Side-chain swaps in a nanobody modelled against a Bacteroidota methyltransferase

The surface covered by the binder was a mostly helical patch, with adjoining loops, on methylated-DNA--protein-cysteine methyltransferase, a DNA repair protein, from Bacteroidota. The binder was a nanobody (VHH) of 124 residues. All structures and outcomes described here were computed, and none was measured.

Target sequence: MAAPKKSSNRLQTIKPSGKSDSGFFEMVYEVARQIPKGRVTSYGAIANCLGTKLSARMVGWAMNGAHLVKPKVPAHRVVNRLGILSGKHHFTPAGEMERLLKKEGVKIKNDTVVDFKKLFWDPAVELGF

Starting nanobody: QVQLVESGGSLVQPGGSLRLSCAASGRTSSLAFMGWFRQAPGKEREFVAAIILSIGITNYADSAKGRFTLSRDNTKNTVYLQMNSLKPDDTAVYYCAADLDTDDDEPDEEDYYWGQGTQVTVSS

Predicted structure:
């Protein structure tokens, strides 16, 4: 795995002729791919890691496409800031997000990661941003 | 307080094209995201394409890349999905969705505004 890029402003958001539109989504997916098995992160933590004026909801809209890209994105490891599996409806069949997390040793109760603080993986810290 | 109206769904032959529209009305000044999802019979609703309105960045599901193009008309709060090279597997009800960028930061599809859907059928 290559070292993270140092510039968080790689969003080339300027001209309509630019091809930078896919760069933001690809950066979100690449951060998500780095989440280790048995760990979780939040939409907001990914946004903070990528910098600029990004929000958790922007990351959420990006993650709407995560199941349909390659290399595979471990979308089940991305939860909200309270550890709640708010993205579970993107997984089929019902309960699949929880099943994937439990398979990795992550305990879930009432759609919430048990010991969330312990299992939390902050990409800004872990990837050296 | 945002209403979404989709249009453009039709019956079309394989290889054909359609252009879907989604017009947003109501309290649209706070909209930050718009996009398209689809639901085929017996399947879960799936993401197709979206745009972050403030910066114009688009995202596509792999099944849509190269065939579908999302565009917008800022003056009318309308997004379009140009669908080319249609296949029977594209048959679905297509739903427009929109979202605000709130300080709460918690993405939740239940909080999106949803249109009523427009039927696209690709069949010979």

Numbering is sequential along each chain and follows no antibody scheme. In the starting model, the nanobody's CDR1 lay against target R57, M58 and W61, and CDR2 reached target F24 and F25. CDR3 ran from target S55 to N64 and across to Y43, N80 and R81. Each mutant was made from the best design so far, the incumbent, and compared with it.

For A97Q with D99N, both in CDR3, predicted binding to the target was lower. Binder D99 had formed a salt bridge with target R57 and a hydrogen bond to target W61. The neutral N99 still lay against W61 but bonded to target N64 instead, while binder Q97 reached target H90 in a shifted pose. Loss of the charge was a plausible cause, although the two swaps were not separated.

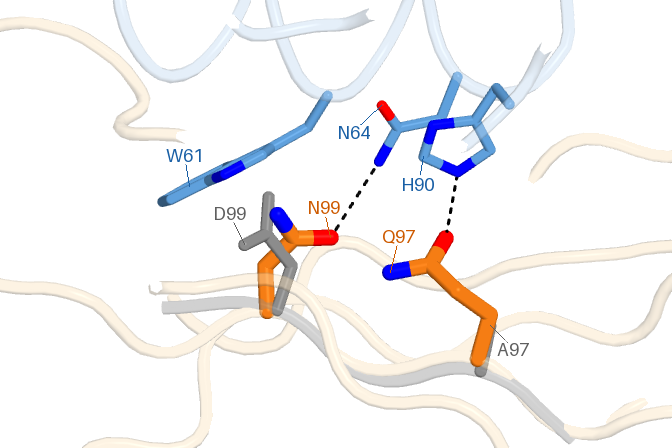
D99N and A97Q near target W61, N64 and H90, with the old binder laid onto the new pose, old side chains in gray, new ones in orange and target residues in blue. Dashes in these pictures mark polar contacts in a single prediction; the text counts only contacts that most of the models share.

The CDR3 swap E106V gave a nanobody predicted to bind as tightly as the incumbent. The glutamate's salt bridge with target R81 and hydrogen bonds to target N80 and R57 gave way to valine packing against target Y43, S86 and G87. The new packing may have offset the polar losses, and the swap was not kept.

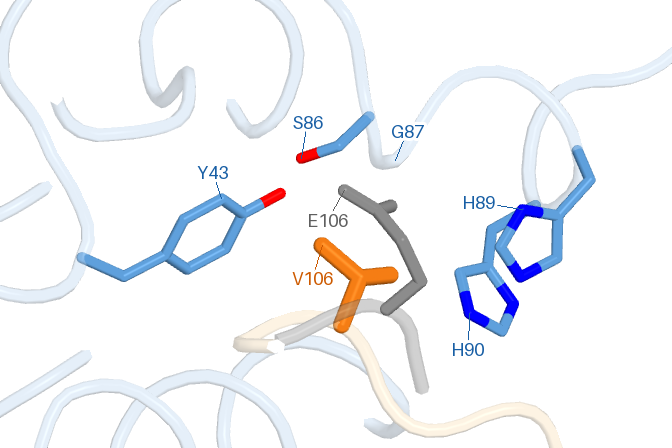
E106V near target Y43, S86 and G87, with the old binder laid onto the new pose.

The L100E mutant paralleled the incumbent in modelled binding. This CDR3 position bonded to target R57 through the backbone, which glutamate could do as well as leucine. Nearby, binder D104 gained a salt bridge with target R57, while binder E106 lost its backbone bond to that residue.

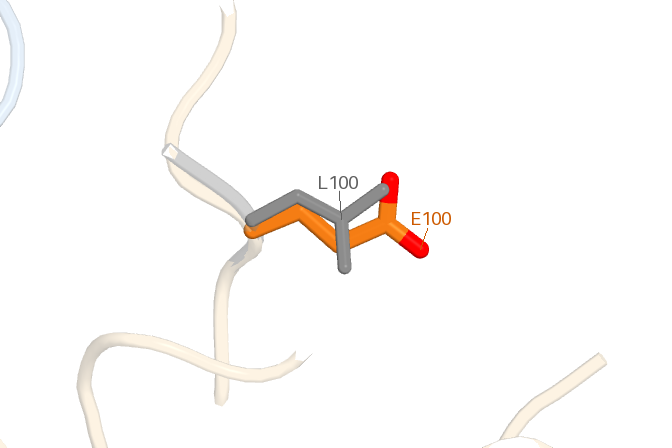
L100E, with no target residue close enough to be drawn.

For D101N with Y112I, both in CDR3, computed binding was far lower. Binder D101 had hydrogen-bonded to target S55, and binder Y112 had rested on target W61 while bonding to it and to target N64. The mutant could not be placed reliably. Isoleucine lacks tyrosine's ring and hydroxyl, but either swap could have been responsible.

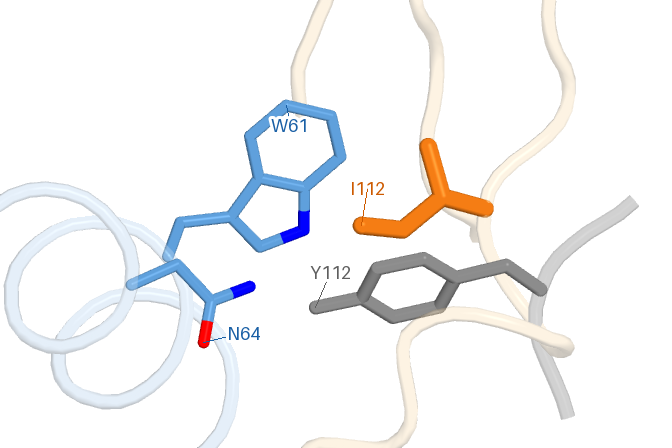
Y112I beside target W61 and N64.

Combining G56D in CDR2 with D105E in CDR3 produced a tighter predicted binder than the incumbent. Binder D105 had only rested against target A56. In a shifted pose, E105 also lay against target Y43, N80 and R81, bonded to the backbone of target G44 and R81, and formed a salt bridge with R81. Binder G56 had grazed target D21, and D56 found no lasting partner.

The extra methylene of glutamate probably brought the carboxylate within reach of these groups, though neither swap was tested alone. Binder I55 also gained contact with target L54, while the nanobody's framework residue F47 left target N64 and G65. Both swaps were carried forward.

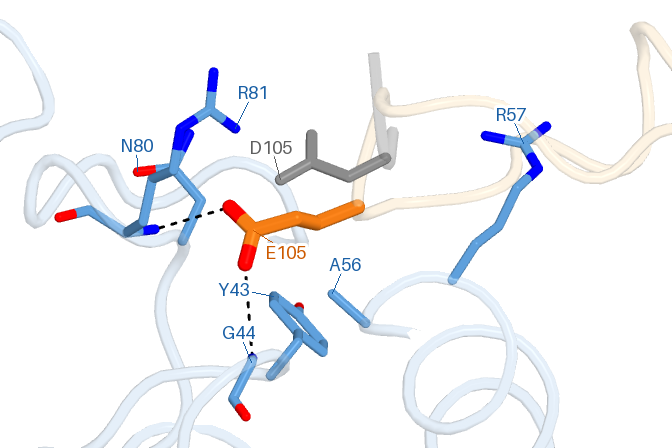
D105E among target Y43, G44, A56, R57, N80 and R81, with the old binder laid onto the new pose.

The CDR3 mutant D104F underperformed the new incumbent in predicted binding. Position 104 kept its backbone hydrogen bond to target R57, but neighbouring binder E105 lost its salt bridge with target R81 and its bond to target G44. The bulky ring may have disturbed the loop that presented E105.

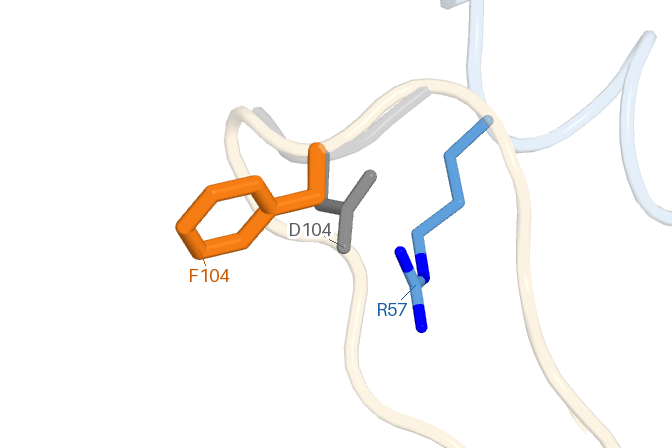
D104F beside target R57.

For D56T with D99N, expected binding was far lower, and no dependable pose emerged. Binder D56 had lacked a steady contact, whereas binder D99 had engaged target R57 and W61. Suspicion therefore fell again on the loss of the D99 charge, although a second swap was again present.

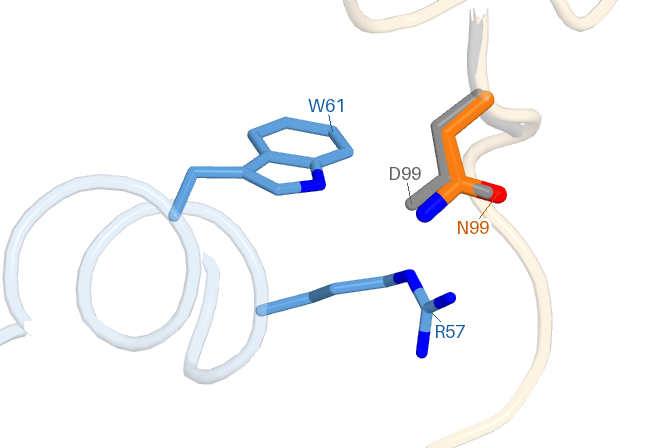
D99N near target R57 and W61, with the mutant laid onto the earlier design's pose.

With L100N, the nanobody was modelled to bind about as tightly as the incumbent, which stayed in place. The backbone bond to target R57 persisted, as it had with glutamate, suggesting that the leucine side chain contributed little.

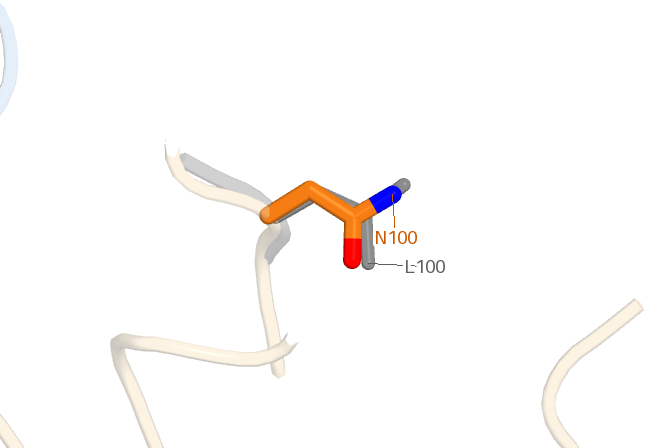
L100N, with no target residue near enough to be shown.

The mutant carrying L100V and E109G in CDR3 fell short of the incumbent in computed binding. Binder V100 kept the backbone bond to target R57, and position 109 merely traded a glancing contact with target N64 for one with target H90. The pose shifted, however, bringing framework residues back onto the target and parting binder E105 from target Y43. A branched valine or a flexible glycine could have altered the loop's shape.

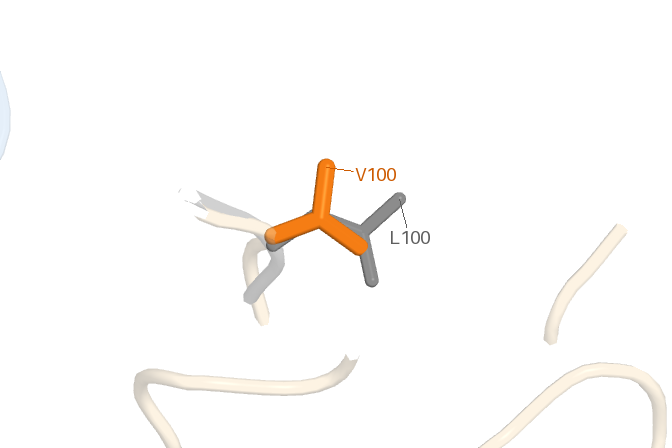
L100V, with no target residue within drawing distance.

For D56Y with I57L in CDR2, predicted binding was lower. Binder Y56, like the aspartate, held no steady contact, and binder L57 kept the isoleucine's contacts with target F24 and F25 while adding D21. These local contacts did not explain the decline. It may have come from the accompanying shift in pose, which cost the hydrogen bonds from binder D101 to target S55 and from binder D104 to target R57.

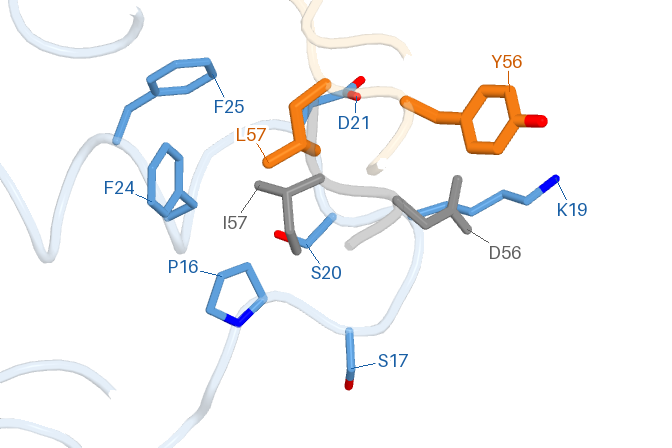
I57L and D56Y near target residues including D21, F24 and F25.

The swap D104S yielded a looser predicted binder than the incumbent. Serine only brushed target R57, without the earlier backbone bond, and the pose moved so that binder A32 and I52 left target W61. Since both a large and a small replacement fared worse, aspartate may have helped through its charge or by shaping the loop.

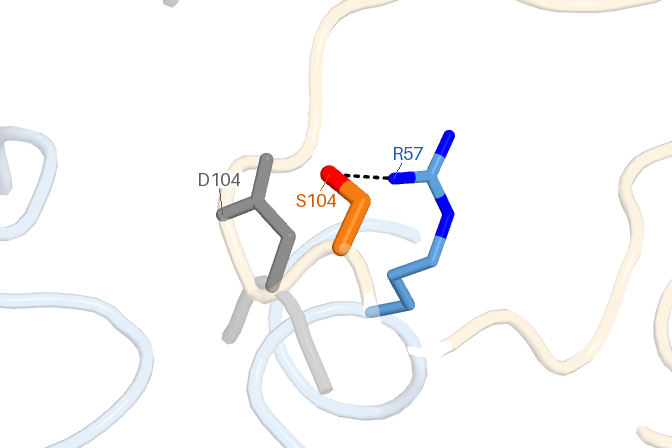
D104S beside target R57, with the old binder laid onto the new pose.

The CDR1 mutant A32Y fell far below the incumbent in modelled binding. The alanine had sat directly against target W61, and with tyrosine no convincing complex was obtained. The space beside the indole ring was probably too small for a second aromatic group at this position.

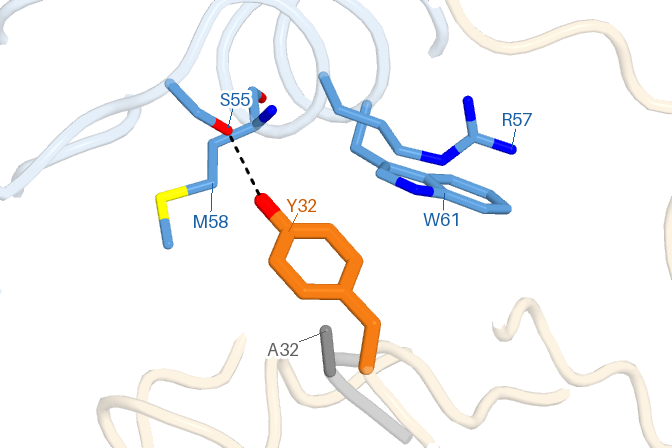
A32Y near target S55, R57, M58 and W61.

For P107A with Y112H in CDR3, computed binding was far lower, and the pose was uncertain. Binder P107 had nestled against target R57, G60 and W61, and both it and binder Y112 had hydrogen-bonded to target N64, the proline through the backbone. Alanine would offer less surface and rigidity, and histidine a shorter reach, but their effects could not be told apart.

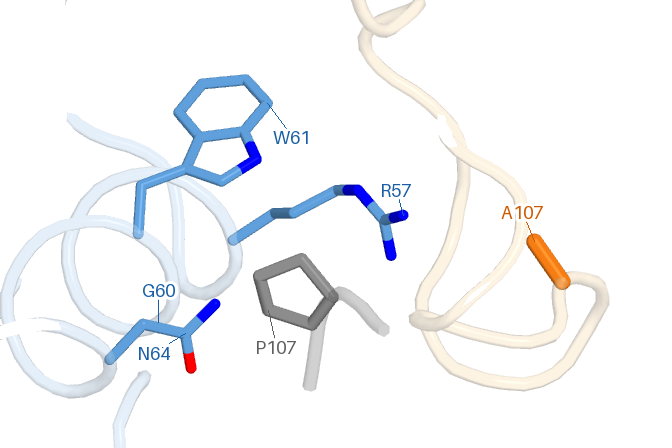
P107A near target R57, G60, W61 and N64, with the mutant laid onto the earlier design's pose.

The single swap D99E gave a nanobody predicted to bind far more loosely than the incumbent, with no reliable placement. Glutamate retained the charge with which aspartate had engaged target R57 and W61, so charge alone was insufficient. Together with the D99N mutants, this suggested that the site required both a carboxylate and a short side chain.

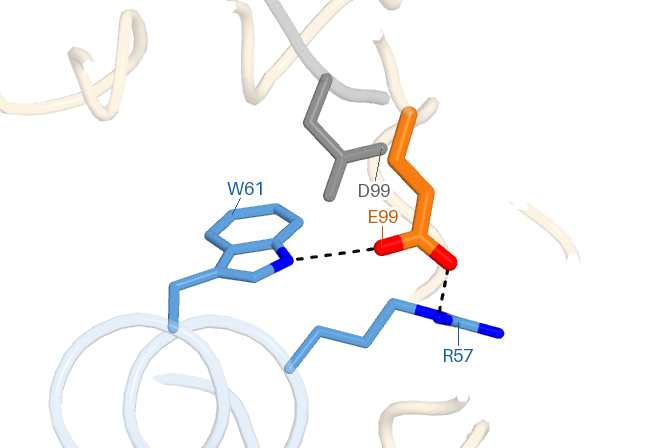
D99E beside target R57 and W61.

The CDR2 mutant I57S outperformed the incumbent in predicted binding. Isoleucine had lain against target F24 and F25. Serine stayed in contact with F25 and hydrogen-bonded to the backbone of F24, which neither an isoleucine nor a leucine side chain could do. That bond may have outweighed the lost packing and the loss of the bond between binder E105 and target G44. The swap was kept.

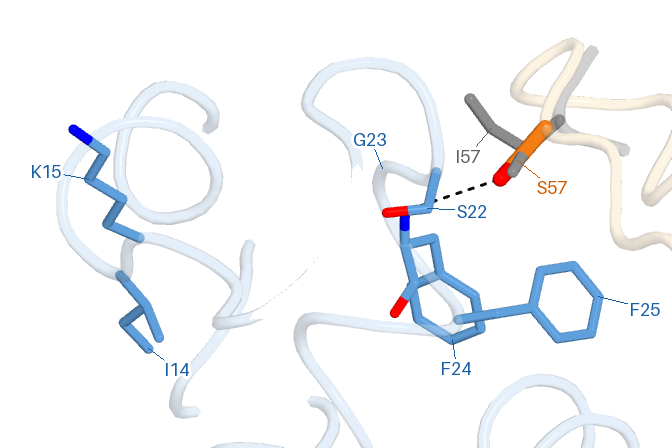
I57S near target residues including S22, G23, F24 and F25.

The best design overall thus carried G56D, I57S and D105E. Its predicted binding was far better than that of the starting nanobody, and its interface was modelled with confidence.

Final nanobody: QVQLVESGGSLVQPGGSLRLSCAASGRTSSLAFMGWFRQAPGKEREFVAAIILSIDSTNYADSAKGRFTLSRDNTKNTVYLQMNSLKPDDTAVYYCAADLDTDDEEPDEEDYYWGQGTQVTVSS

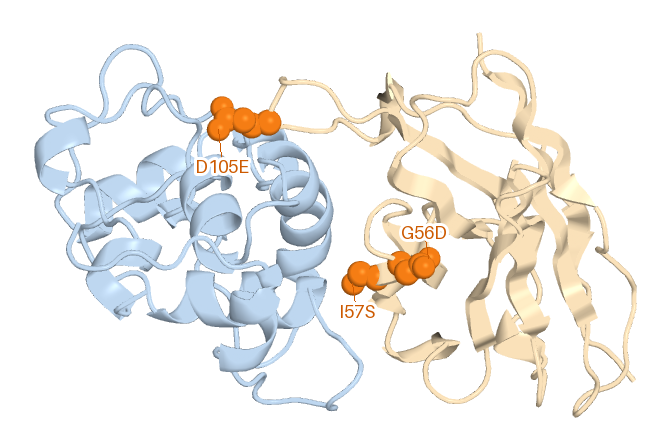
The whole final complex, with the target in pale blue, the binder in pale orange and the side chains that differ from the start as orange spheres.

Taken together, the predictions favored a binder built around target R57 and W61. On the nanobody, this meant a short acidic side chain at 99, a small residue at 32 and aspartate retained at 104. They also favored serine at binder 57, bonding to the backbone of target F24, and probably the longer glutamate at binder 105, reaching target R81. Binder D101, P107 and Y112 seemed worth preserving, although each was changed only alongside another swap. Binder position 100 tolerated glutamate or asparagine, and 106 tolerated valine in the starting design. The changes to avoid were bulk at binder 32, lengthening or probably neutralizing binder D99, and replacing binder D104 with phenylalanine or serine.